Design review of an antibody Fv against a bacterial transcriptional antiterminator

The target was a bacterial transcriptional antiterminator, or possibly one domain of it: MDSYRPIACDLHDYLEIACLYRYRLLLELEDGVRFEAEARTTHTRAVRPGGGKEEYLEVAVEGATLLLRLDRLLAITALTEAALFGRIRLREEACSRASGMPSSHLGN

The starting Fv, numbered sequentially along each chain: VH: QVQLVQSGAEVKKPGASVKVSCKAFGYTFTNSSIHWVRQAPGQGLEWVGWIIIFAGKTNYAQKFQGRVTMTRDTSISTAYMELSRLRSDDTAVYYCARFDLARLHTDIWGQGTMVTVSS VL: DIQMTQSPSSVSASVGDRVTIACRASESVGNKLNWYQQRPGKAPQLLIYAATNLGSGVPSRFSGSGSGTDFTLTINSLQPEDFATYYCQQTLGARRTFGGGTKLEIK

Predicted starting complex, target first:
């Protein structure tokens, strides 16, 4: 199982809004899977003694509960009418090759 | 074209098992759930269960708990329903179905598979 | 499990008539109710989702109403292709349940 990589702190606000209002979301996973679910709550779980933590989104699909690791979500899109946000990317989309150097982008 | 194609009719004896397949075409199989619904001759629709394809998570009607298993093989876009310890009142047409109620407001049904259980 | 009761079990009507079919849930399902049409020898098709919304390609002579425990499918100005069996289904629970069906026959 791959090591957990936390999402940016400000992105947690969108998940909290979705759970508070129980949005219907389109969820895009890093492996290309897309499905709709109702947001319920989030969870944090400690991983190994002295290790970091894993964060999960609890959703309902077909009326049943699923737990989704936040670091495996590519994007969420609020489908609920009058939602406070549209599509929010939680991770960069995978590319076959990255060409630029990260240090050069930091200088901007 | 989006479609679901089911395996052919089966004749079984009481006590046997049957495994019906449902192959998906024309859409991304892993983005869906597959429901199984049966209909005995001259009778109404009866929900058997569903499978959430990417997760492999299942849910079954209470009367089928312990006798039905729903699986999938994502490499060939195929869902399966296996019913064990068959009895004569399991004789029915078994349908698989996919629902897209949020975006396209459509449903796609397989053609049905007749399973006949007789001694 | 949530029980679904349809009435009547059958109805006879003529082309051009208005028909109303009822569905009752044993407990509130909110708006989580679908209606399906099944023509003889065919798979079912979605007519109404979320109690009141027409499925894709469904003619406007079909309408759904109700919420909670009591739901109605109405067919205005029946056409020959509407002679079929109609089922309600609750979709609130993870375990779905269908009503017993209502057979609509030509008078």

Every structure and every effect on binding described here was computed, and none was measured.

The first variant carried heavy p.Phe54Asp, in CDR-H2. In the starting design, the phenylalanine ring lay against Leu29, Val33, Phe35 and Leu66, a hydrophobic patch on the target's strands. This variant was expected to be a much weaker binder than the start. It could not be placed on the target with confidence, so its contacts were unknown. Most likely the short, charged aspartate left the patch uncovered and was itself costly to bury. The starting design remained the current lead.

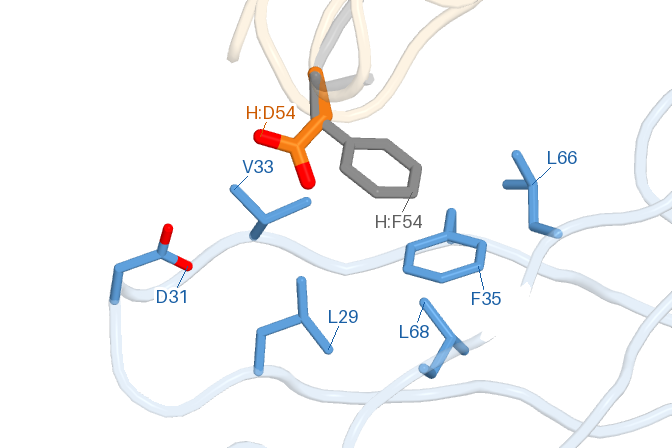
Heavy p.Phe54Asp is overlaid on the starting pose, with the old side chain in gray, the new one in orange, and target residues including Leu29, Val33, Phe35 and Leu66 in blue. These views use one predicted model apiece and draw its polar contacts as dashes; some don't hold up in repeat predictions, and the text doesn't count them.

Heavy p.Phe54Tyr added a hydroxyl to the same ring, the one resting on target Leu29, Val33, Phe35 and Leu66. The expectation was a binder of about the same strength as the current lead. Tyrosine still covered target Leu29, Val33 and Phe35 but no longer met Leu66, and light Ala94 came away from target Gly63. Keeping a six-membered aromatic ring probably preserved most of what phenylalanine supplied, while the hydroxyl brought no evident benefit. The substitution was not kept.

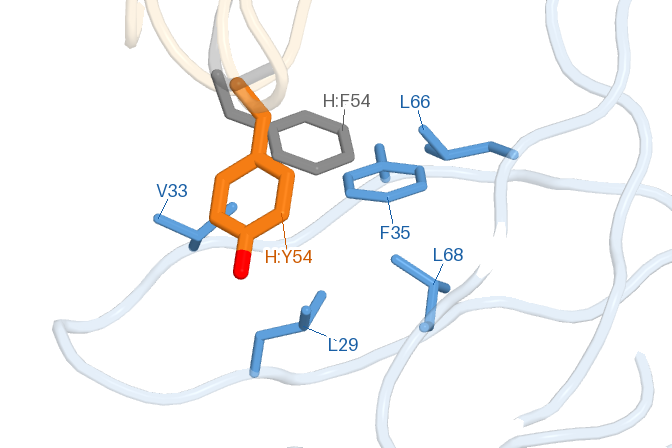
Heavy p.Phe54Tyr is shown with target Leu29, Val33, Phe35, Leu66 and Leu68.

With heavy p.Phe54Ile, a branched aliphatic side chain replaced the ring on that hydrophobic patch. A far weaker binder than the current lead was expected, and the variant was set aside. No reliable pose emerged. Since isoleucine is also nonpolar, the result suggested that hydrophobicity alone was insufficient here, and that the reach and flat face of the ring mattered.

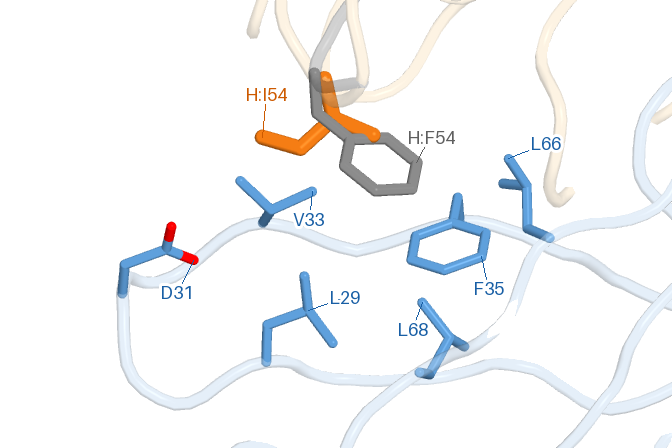
Heavy p.Phe54Ile is overlaid on the starting pose near target Leu29, Asp31, Val33, Phe35, Leu66 and Leu68.

Heavy p.Phe54Arg put a long, positively charged side chain where phenylalanine had touched target Leu29, Val33, Phe35 and Leu66. The variant was expected to be a much weaker binder, so phenylalanine stayed. Its position on the target was too uncertain to assign contacts. Target Asp31 lay nearby, but any attraction to it presumably could not repay the cost of setting a flexible, charged group against a nonpolar surface.

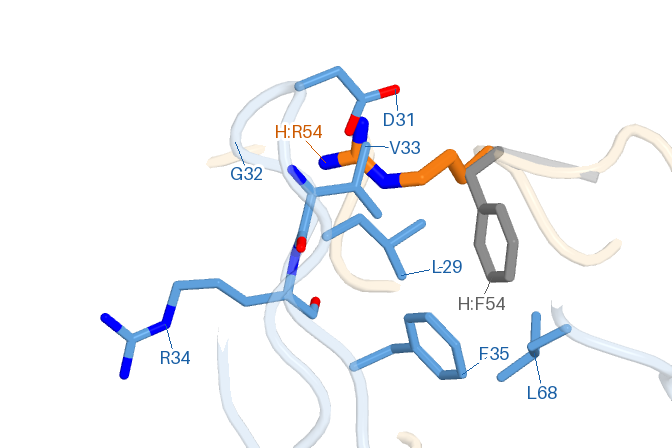
Heavy p.Phe54Arg is overlaid on the starting pose among target residues including Leu29, Asp31, Val33, Arg34 and Phe35.

In CDR-H1, heavy p.Ser33Thr altered a serine that lay against target Glu62, a loop residue, and formed a hydrogen bond with it. This variant was expected to be neither a stronger nor a weaker binder to any clear degree. Threonine kept both interactions, and light Arg96 settled more closely against the same glutamate. The hydroxyl seemed to be the useful feature, with the extra methyl group merely tolerated. The current lead retained serine.

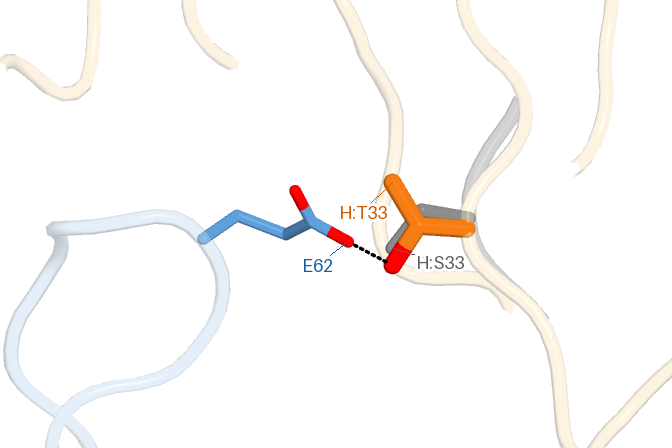
Heavy p.Ser33Thr is shown beside target Glu62.

Heavy p.Thr30Tyr, also in CDR-H1, enlarged a residue that only grazed target Val33. The result was expected to be a weaker binder than the current lead and was not carried forward. Tyrosine made fuller contact with Val33, and light Arg96 drew closer to target Glu62, but heavy Phe54 lost its contact with target Leu29. The added bulk may have gained surface at the edge of the hydrophobic patch at the price of unsettling the ring at its center.

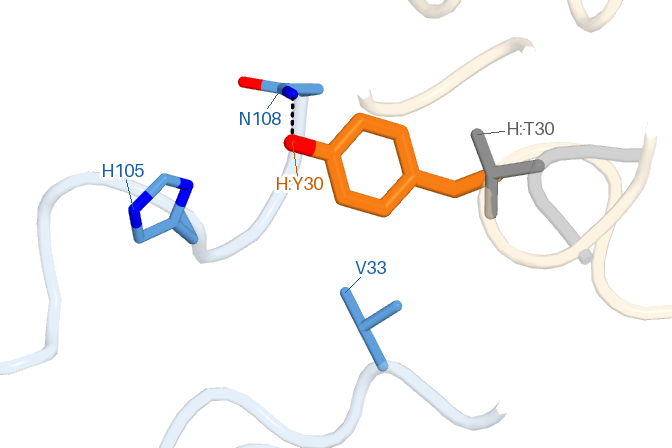
Heavy p.Thr30Tyr is shown with the target's Val33, His105 and Asn108.

Light p.Ala94Leu changed a CDR-L3 alanine that sat against target Gly63, next to Glu62 in the same loop. The leucine variant was expected to be a far weaker binder and was dropped. It gave no dependable pose from which to read contacts. A plausible explanation was crowding: glycine lets a partner come very close to the backbone, and a space that suited a methyl group may have been too tight for leucine.

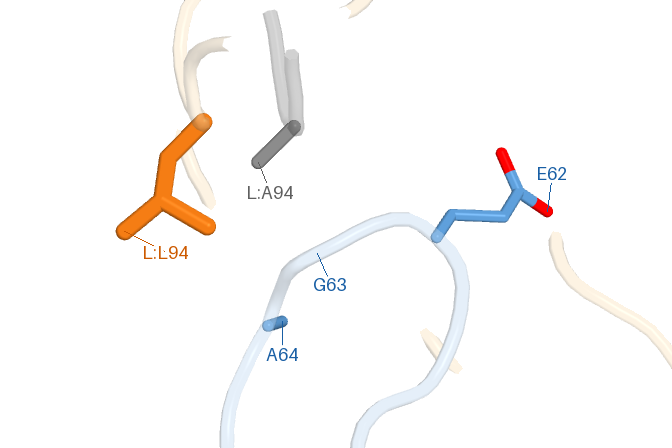
Light p.Ala94Leu is shown with target Glu62, Gly63 and Ala64.

Further along CDR-L3, light p.Arg96Leu replaced an arginine that made a salt bridge with the side chain of target Glu62 and a hydrogen bond to its backbone. Compared with the current lead, a much weaker binder was expected. The modelled complex was uncertain, but leucine's side chain can form neither interaction. The glutamate was probably left without the charge partner it needed to sit between the antibody's loops. Arginine was retained.

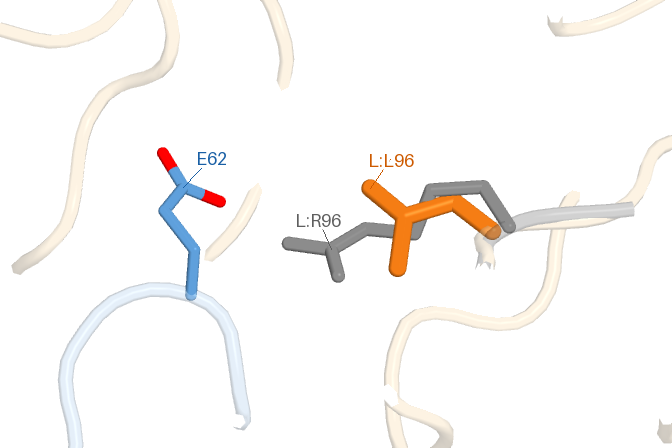
Light p.Arg96Leu is overlaid on the starting pose beside target Glu62.

Light p.Arg96Ala cut the same partner of target Glu62 back to a methyl group. This variant was expected to be a much weaker binder as well, and the current lead stood. Again no trustworthy pose was found. That small and large nonpolar replacements fared alike pointed to the loss of arginine's charge and hydrogen bonding as the cause, more than to any clash from leucine.

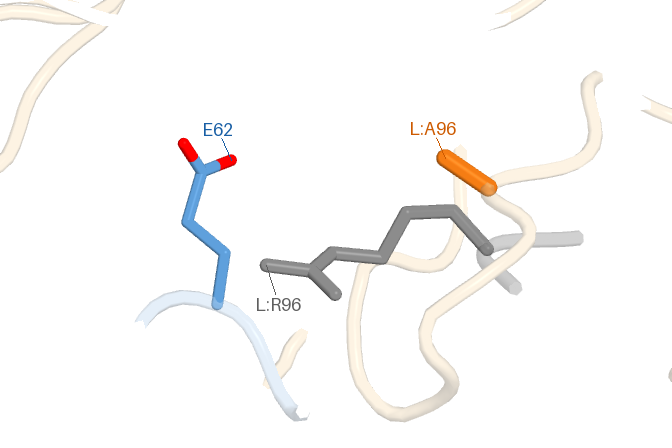
Light p.Arg96Ala is shown with target Glu62.

Light p.Gly93Ala added a methyl group to a CDR-L3 residue that had only glancing contact with target Glu62. The variant was expected to be a stronger binder, and it became the current lead. Alanine itself still hardly reached the target. Nearby, light Arg96 gained close packing against Glu62, while light Ala94 lost its contact with target Gly63. The benefit was probably indirect: alanine allows fewer backbone conformations than glycine and may have steadied the loop that presented Arg96. The closer arginine packing was unlikely to be the whole reason, as it had also appeared in variants that brought no gain.

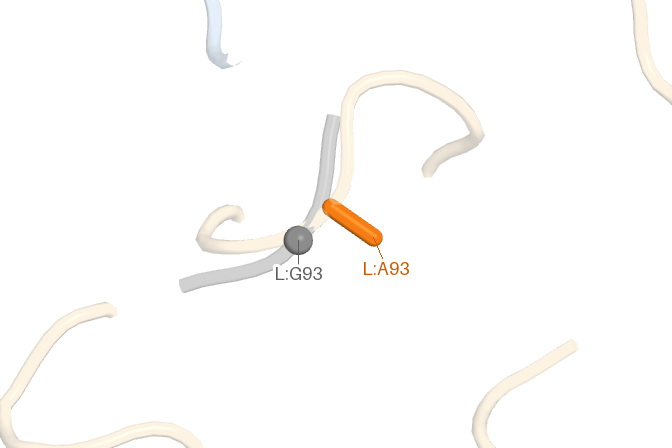
Light p.Gly93Ala is shown with no target residue near enough to be drawn.

On that background, heavy p.Ala102Val changed a CDR-H3 alanine that just brushed target Glu36. A stronger binder than the current lead was expected. Valine rested against target Arg34, whose long side chain offers nonpolar surface below its charged tip. The branched side chain likely filled space along this strand that alanine had left open. The variant became the current lead, now carrying both light Ala93 and heavy Val102.

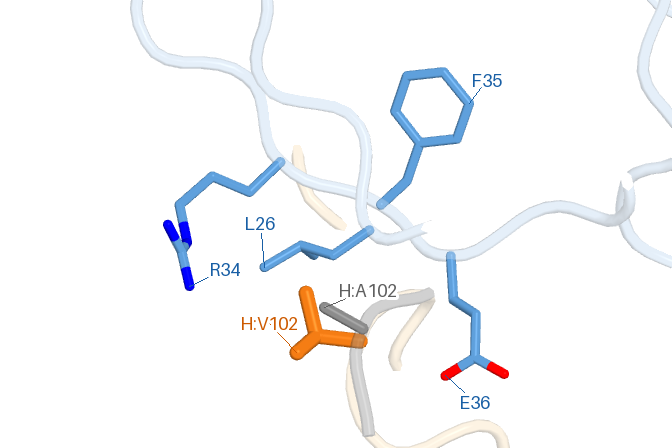
Heavy p.Ala102Val is shown with target Leu26, Arg34, Phe35 and Glu36.

Heavy p.Phe54Ile was then made in this newer background, where phenylalanine still covered target Leu29, Val33, Phe35 and Leu66. It was expected to be a far weaker binder than the current lead and was discarded. This time the contacts could be read. Isoleucine touched target Val33 and Phe35 but missed Leu29 and Leu66, although the neighboring heavy Ala55 came against Leu66. This supported the inference that isoleucine was too short, or unsuitably shaped, to span the patch.

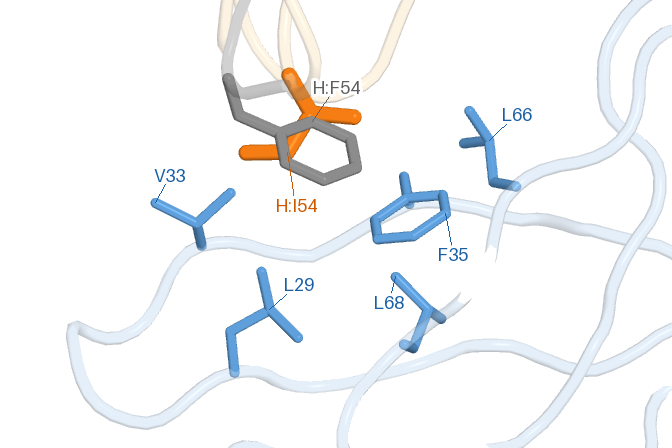
Heavy p.Phe54Ile is shown with target Leu29, Val33, Phe35, Leu66 and Leu68.

Heavy p.His105Ile replaced a CDR-H3 histidine that made no consistent contact with the target. This substitution was expected to give a stronger binder, and it joined the other two in the current lead. Isoleucine had no lasting contact with the target either, so the contacts did not explain the gain. An effect on the shape or internal packing of CDR-H3 was possible but unconfirmed.

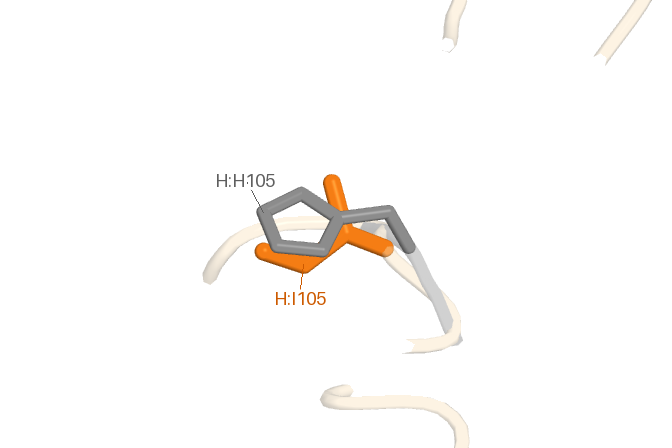
Heavy p.His105Ile is shown without target residues, none being close enough to draw.

Heavy p.Phe99Gly removed the side chain from a CDR-H3 phenylalanine that lay against target Glu62. The variant was expected to be a weaker binder than the current lead. Glycine scarcely reached the glutamate, and the antibody shifted on the target. Heavy Ser33 and His35 pressed closer to Glu62, while heavy Asn31 left target Arg34 and formed a hydrogen bond to the backbone of target Glu36 instead. Heavy Phe54 also lost target Leu29. The Phe99 ring appeared to brace the orientation of the whole interface, which the new contacts did not make up for, and it was kept.

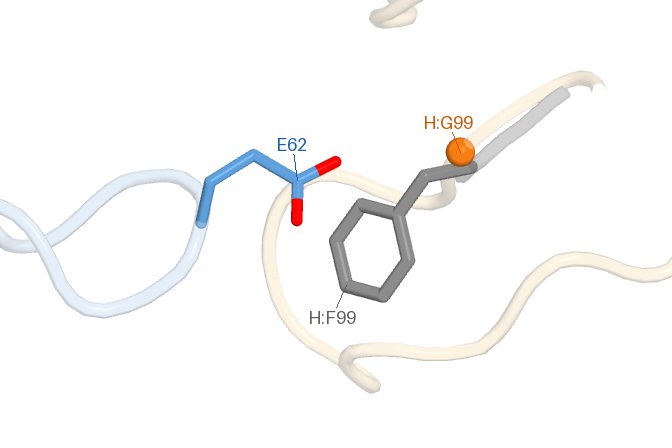
Heavy p.Phe99Gly is shown beside target Glu62, with the earlier binder overlaid on the variant's pose.

Heavy p.Phe54Trp placed a larger aromatic group where phenylalanine met target Leu29, Val33, Phe35 and Leu66. The expectation was a weaker binder, leaving the current lead unchanged. Tryptophan held on to target Leu29, Val33 and Phe35 but touched Leu68 in place of Leu66, and heavy Lys57 lost its hydrogen bond to the backbone of target Thr65. The double ring seemed to suit the chemistry of the patch while being too large to fit without disturbing the rest of CDR-H2.

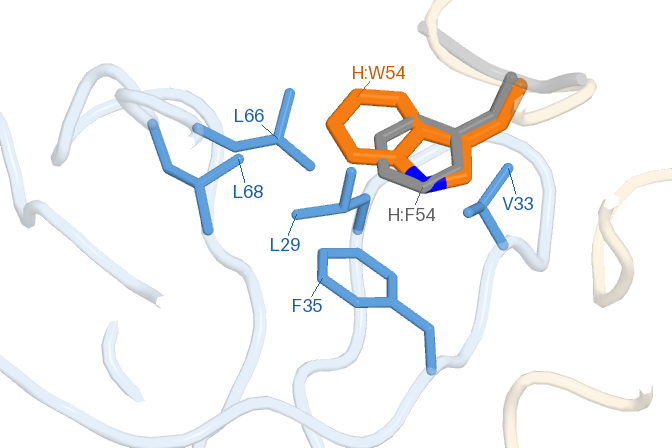
Heavy p.Phe54Trp is shown with target Leu29, Val33, Phe35, Leu66 and Leu68.

The best design in the series combined light p.Gly93Ala, heavy p.Ala102Val and heavy p.His105Ile. It was expected to be a much stronger binder than the start, and its interface was modelled with confidence.

Its sequence: VH: QVQLVQSGAEVKKPGASVKVSCKAFGYTFTNSSIHWVRQAPGQGLEWVGWIIIFAGKTNYAQKFQGRVTMTRDTSISTAYMELSRLRSDDTAVYYCARFDLVRLITDIWGQGTMVTVSS VL: DIQMTQSPSSVSASVGDRVTIACRASESVGNKLNWYQQRPGKAPQLLIYAATNLGSGVPSRFSGSGSGTDFTLTINSLQPEDFATYYCQQTLAARRTFGGGTKLEIK

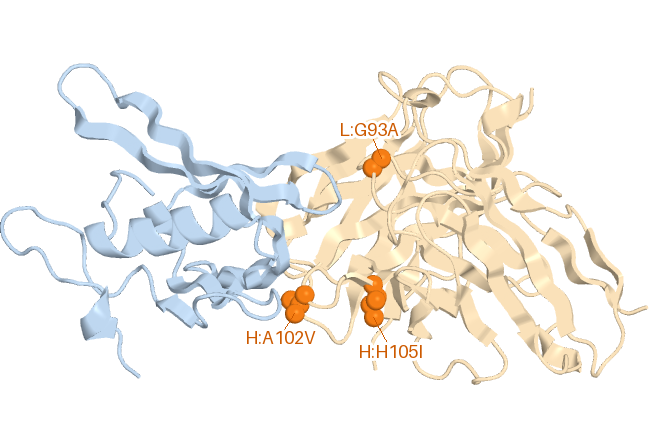
The whole final complex is shown with the target in pale blue, the binder in pale orange and the side chains that differ from the start as orange spheres.

Overall, the predictions favored a binder that both covered the target's hydrophobic patch and enclosed its Glu62. The patch of Leu29, Val33, Phe35 and Leu66 called for a single aromatic ring at heavy position 54, either phenylalanine or tyrosine. Glu62 called for the positive charge of light Arg96 and the packing of heavy Phe99, with a hydrogen bond from serine or threonine at heavy position 33. Heavy His35, Trp50 and Leu101 also surrounded the glutamate, and heavy Asn31, Lys57 and Leu101 formed hydrogen bonds to the target's backbone, though none of these was varied.

Around those anchors, the predictions favored modest nonpolar changes: valine at heavy 102 against target Arg34, and alanine at light 93 and isoleucine at heavy 105, which made little or no direct contact. They argued against a charged residue, isoleucine or tryptophan at heavy 54, against bulky replacements at heavy 30 or light 94, and against giving up the side chain of light Arg96 or heavy Phe99.